Interviewer: The target is a superoxide dismutase family protein from Cytophagales.

Target sequence: MKTIRRRIRTNSWLIMGLGMTGLLTSCADHNSVTRAAATVNLVNTSGNSIGTANLTENSSGTVTLDVKVNGLPAGSHGIHFHEVGVADPKASPAFSTSGEHYNPASKKHGISNPQGTHAGDLANLEVDAQGNGRLTTTTDRITLTEGATTLFDANGSSLIIHANTDDQVTDPSGNSGGRIAGGVVVKQ

Starting binder: QQEQNRQEMQDFLKEFREFKKEYVEALEENKKKGPEAEKKVEEKGRKEMAKYRERFQEAYAKLQ

Designer: All structures and changes in binding described here are computed, and none is measured.

Interviewer: The first variant is Y52H, in the binder's second helix, where the tyrosine only grazes target A154. What happens?

Designer: Predicted binding is essentially unchanged, so the starting design remains the template, the best so far. Histidine brushes A154 just as lightly, suggesting that either ring serves here.

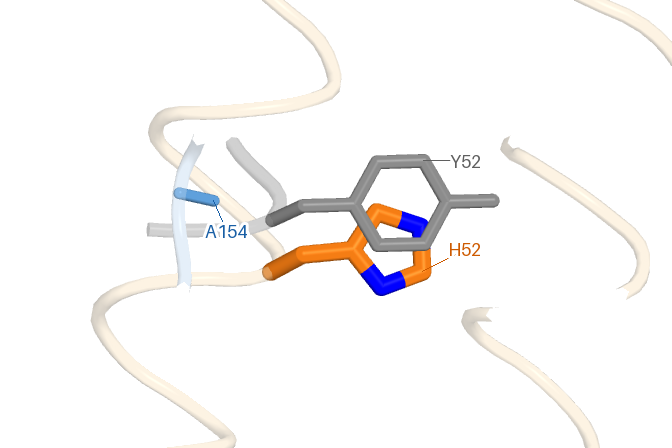
Y52H beside target A154, with the old side chain in gray, the new one in orange and the target's residues in blue. In every panel, a dashed line is a polar contact in that particular model; the text goes by what most predictions agree on, which may be fewer bonds.

Interviewer: What about Y52V, replacing that same lightly touching tyrosine?

Designer: The predicted effect is negative, and the binder can no longer be placed reliably. So faint a contact hardly explains that. Perhaps a ring supports the binder's own fold, whereas β-branched valine suits a helix poorly.

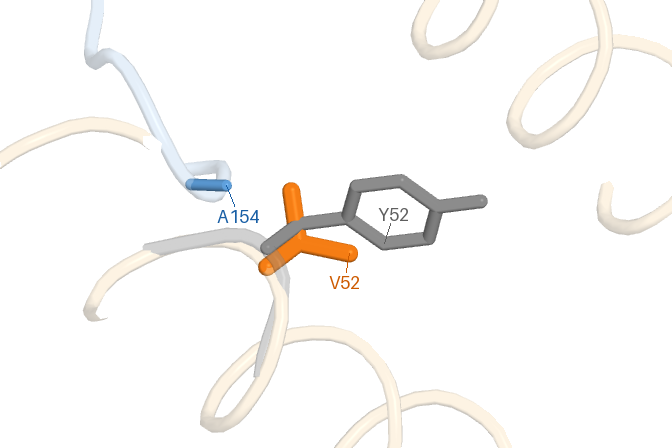
Y52V near target A154, with the variant laid onto the earlier design's pose.

Interviewer: In the first helix, binder R17 forms a salt bridge with target E83. How does R17D fare?

Designer: It is predicted to diminish binding, and the pose becomes uncertain. Aspartate is short and negative, so it probably trades attraction to E83 for repulsion.

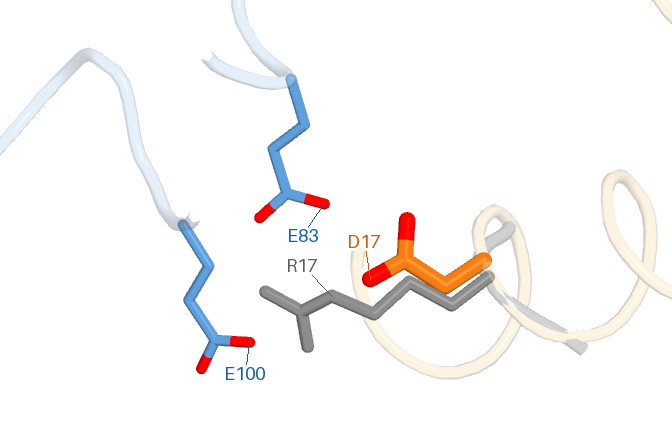
R17D with target E83 and E100, the variant laid onto the earlier design's pose.

Interviewer: Binder R53, in the second helix, rests against target A154. And R53M?

Designer: The predicted effect is negative, with no dependable pose. Methionine keeps much of the length but lacks the charge, which may matter beside the target's acidic D153.

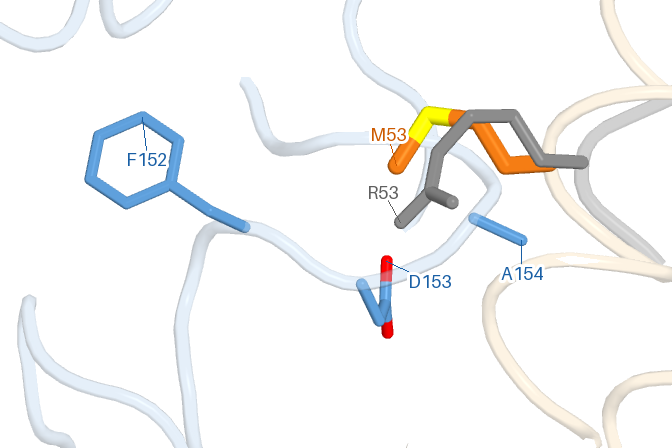
R53M with target F152, D153 and A154.

Interviewer: Next is K20R, in the first helix. The lysine lies against target P104, hydrogen-bonds to the A148 backbone and forms a salt bridge with D153.

Designer: Predicted binding stays about level, and lysine stays in the template. In a shifted pose, arginine pairs with both E83 and D153 and lies against Y102 and P104, but the bond to A148 is gone. The gains and losses may cancel.

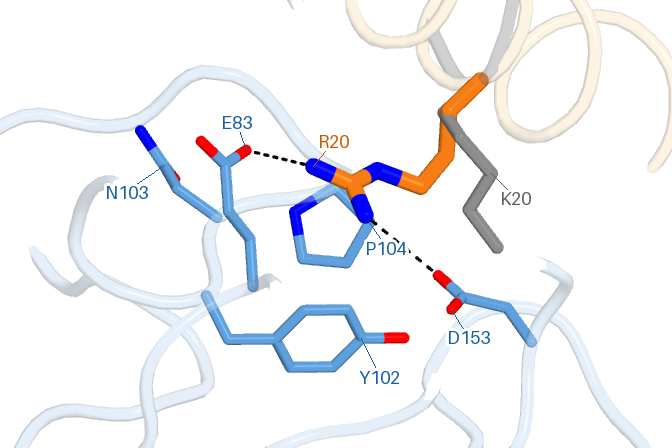
K20R with target E83, Y102, N103, P104 and D153, the old binder laid onto the new pose.

Interviewer: Binder E42, in the second helix, only just reaches target E146. What does E42L do?

Designer: It is predicted to boost binding, and this variant becomes the template. Leucine settles against E146. The likely benefit is that a nonpolar contact replaces an acid facing another acid.

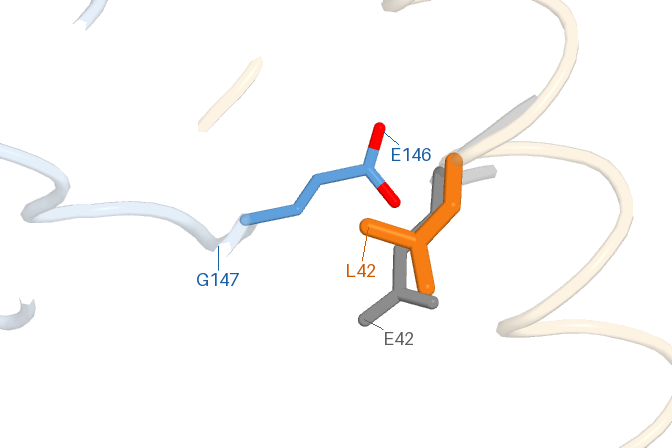
E42L with target E146 and G147.

Interviewer: On that template, what about R53V, at the arginine resting on target A154?

Designer: The predicted effect is strongly negative, and no trustworthy pose emerges. Like methionine, valine removes the charge. It also sacrifices reach and may strain the helix, which could explain the larger loss.

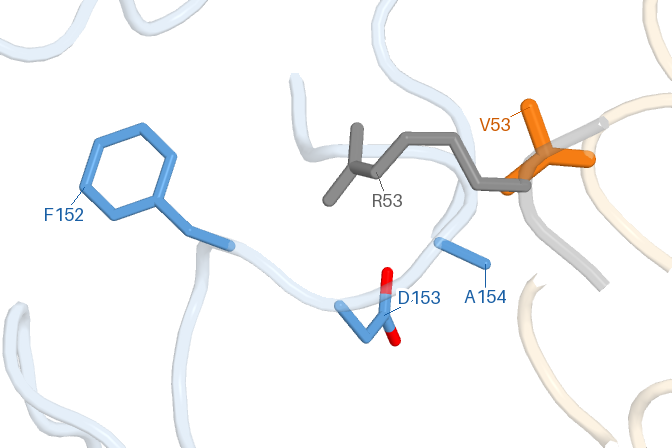
R53V with target F152, D153 and A154.

Interviewer: Binder M49, in the second helix, sits against target D153 and A154. How does M49E turn out?

Designer: It is predicted to boost binding greatly, and it joins the template. The glutamate lies against D153, with like charges close together, so the local chemistry doesn't explain the gain. The pose shifts, however: binder K20 gains packing against target P104, K21 makes a backbone-to-backbone hydrogen bond with P104, and Y23 gains packing against A148, while L42 leaves E146. The benefit may come from this reseating of the first helix.

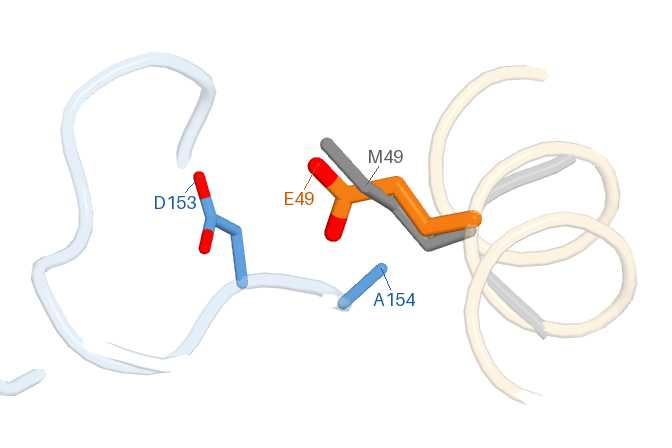
M49E with target D153 and A154, the old binder laid onto the new pose.

Interviewer: Binder R53 now hydrogen-bonds to the backbone of target D153 as well as touching A154. What about R53K?

Designer: There is little predicted difference, so arginine stays. The pose moves, and lysine keeps the A154 contact without the hydrogen bond. Although the templates differ, the results with methionine, valine and lysine together suggest that a long, positive side chain is what counts.

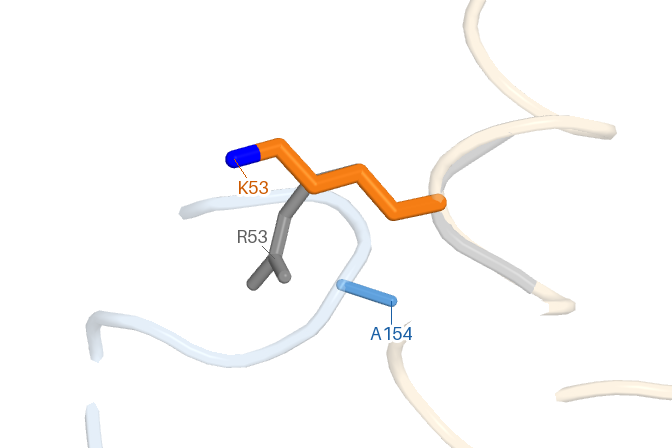
R53K beside target A154, the old binder laid onto the new pose.

Interviewer: And E38G, at a second-helix glutamate with no consistent target contact?

Designer: The predicted effect is neutral, and the substitution isn't kept. The pose shifts, but glycine makes no lasting contact either, so the position seems to contribute little.

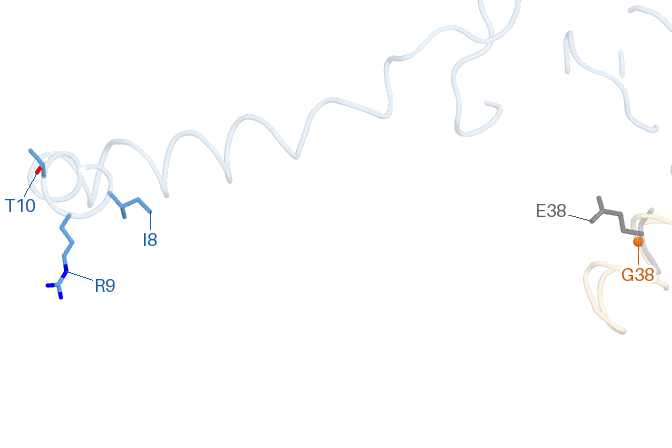
E38G with target I8, R9 and T10.

Interviewer: Binder V24, in the first helix, nestles against target P104, A105 and A148. What comes of V24R?

Designer: It is predicted to diminish binding sharply. Arginine still touches A105 and A148 but loses P104, and as the pose moves, binder K20 loses a hydrogen bond to target Y102. This small nonpolar patch probably cannot accommodate a long, charged side chain.

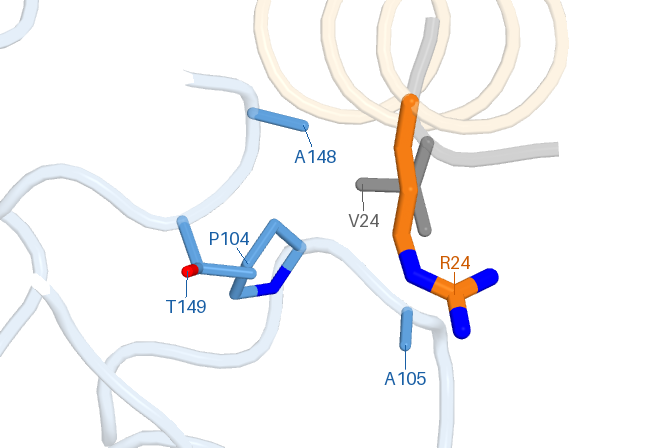
V24R with target P104, A105, A148 and T149.

Interviewer: Binder F16, also in the first helix, lies across target D153, A154 and N155. How about F16H?

Designer: The predicted effect is strongly positive, making this the new template. Histidine keeps the packing on A154 and N155 and adds a hydrogen bond to N155. In the shifted pose, it gives up D153, which binder K20 now leans against. A ring that can hydrogen-bond plausibly suits this polar loop better than a purely nonpolar one.

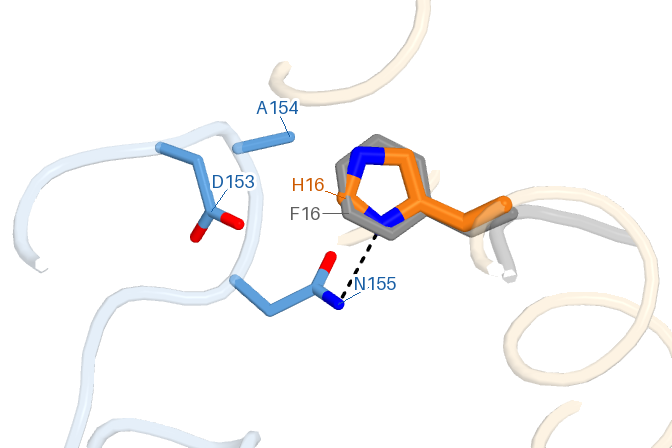
F16H with target D153, A154 and N155.

Interviewer: In the second helix, binder F56 contacts target V84 and N155. What does F56I do?

Designer: Predicted binding is diminished. Isoleucine retains N155 but loses V84, which suggests that the larger ring is needed to span both.

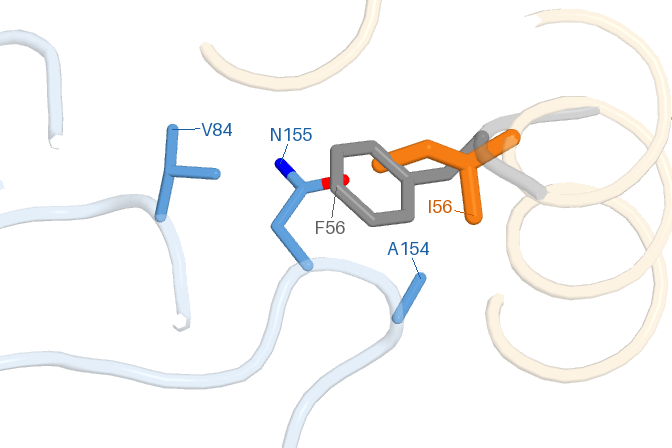
F56I with target V84, A154 and N155.

Interviewer: E43K reverses the charge of a second-helix residue that makes no regular contact with the target. What is the result?

Designer: The prediction hardly moves, and the template stands. Lysine finds no stable partner either, so charge here seems unimportant.

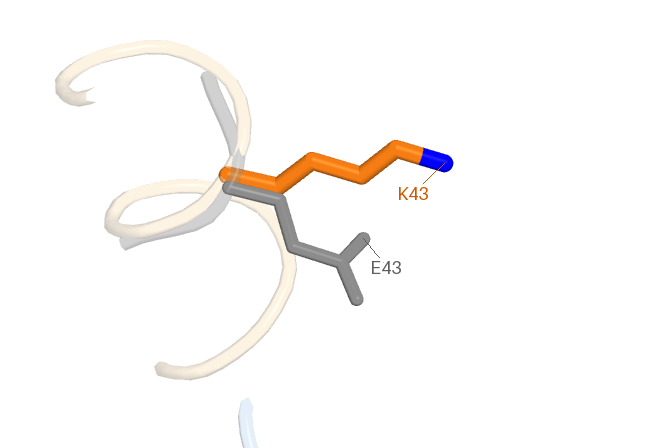
E43K, with no target residue close enough to be drawn.

Interviewer: Binder K20 now hydrogen-bonds to target Y102 and the A148 backbone, lies against P104 and D153, and forms a salt bridge with D153. What about K20E?

Designer: The predicted effect is about neutral, so lysine remains. Glutamate keeps the P104 contact, loses the hydrogen bonds and salt bridge, and puts a like charge near D153. The contacts don't account for this tolerance. Lysine, arginine and glutamate all touch P104, so that packing may matter more than charge.

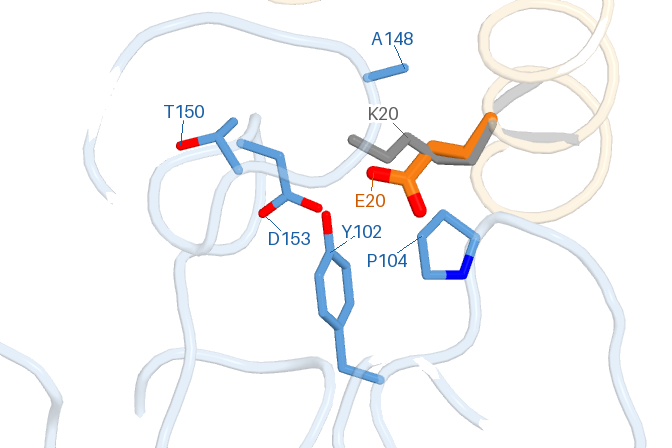
K20E with target Y102, P104, A148, T150 and D153.

Interviewer: Binder L27, in the first helix, now only skims target A148. And L27V?

Designer: Predicted binding is much the same, and the substitution isn't carried forward. Valine does sit against A148, but this peripheral contact apparently adds little.

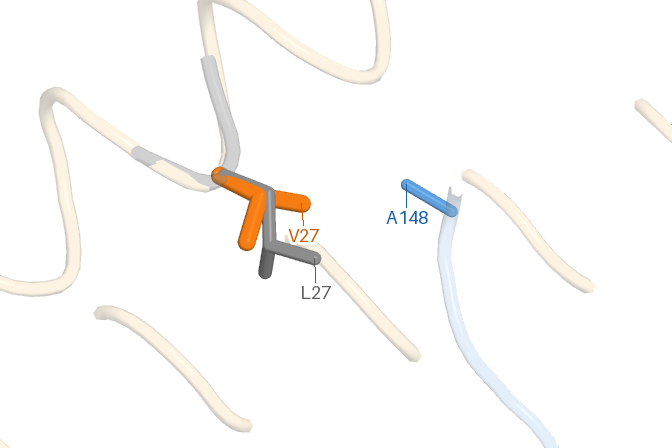
L27V beside target A148, the old binder laid onto the new pose.

Interviewer: Which design comes out best overall?

Designer: The one carrying F16H/E42L/M49E. It is predicted to bind far better than the starting design, and its interface is modelled with confidence.

Its sequence is: QQEQNRQEMQDFLKEHREFKKEYVEALEENKKKGPEAEKKVLEKGRKEEAKYRERFQEAYAKLQ

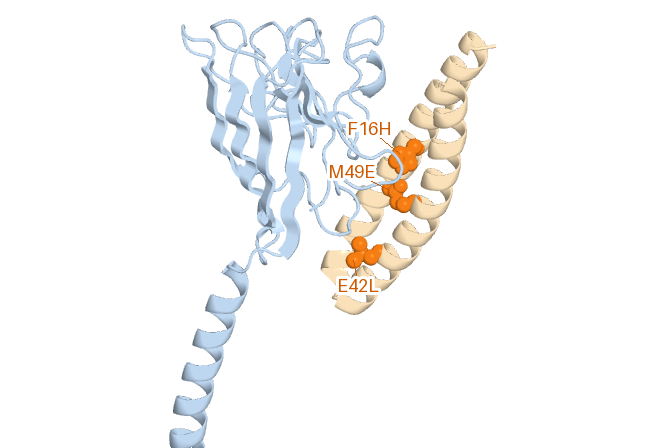
The whole final complex, with the target in pale blue, the binder in pale orange and the side chains that differ from the start as orange spheres.

Interviewer: So what does this target want from a binder?

Designer: The predictions favor two helices laid across loops that mix acidic residues with small nonpolar patches. On the binder's first helix, they favor a hydrogen-bonding ring at 16 for target N155, arginine at 17 for E83, and a compact nonpolar residue at 24 for P104, A105 and A148. Position 20 touches P104 and tolerates either charge.

On the second helix, they favor a long, positive side chain at 53 beside target A154, a large aromatic at 56 spanning V84 and N155, and a ring at 52. Glutamate is preferred to methionine at 49, where it hydrogen-bonds to the A154 backbone in the final model despite the nearby charge of D153. Leucine at 42 helps when introduced, though its contact doesn't persist.

Other binder contacts are present but untested: L13 with target V84, K21 with P104 and S106, Y23 with G147 and A148, R46 with E146, and Y60 with V86.

The predictions argue against aspartate at binder position 17, a long charged residue at 24, uncharged replacements at 53, and trading the rings at 52 or 56 for β-branched side chains.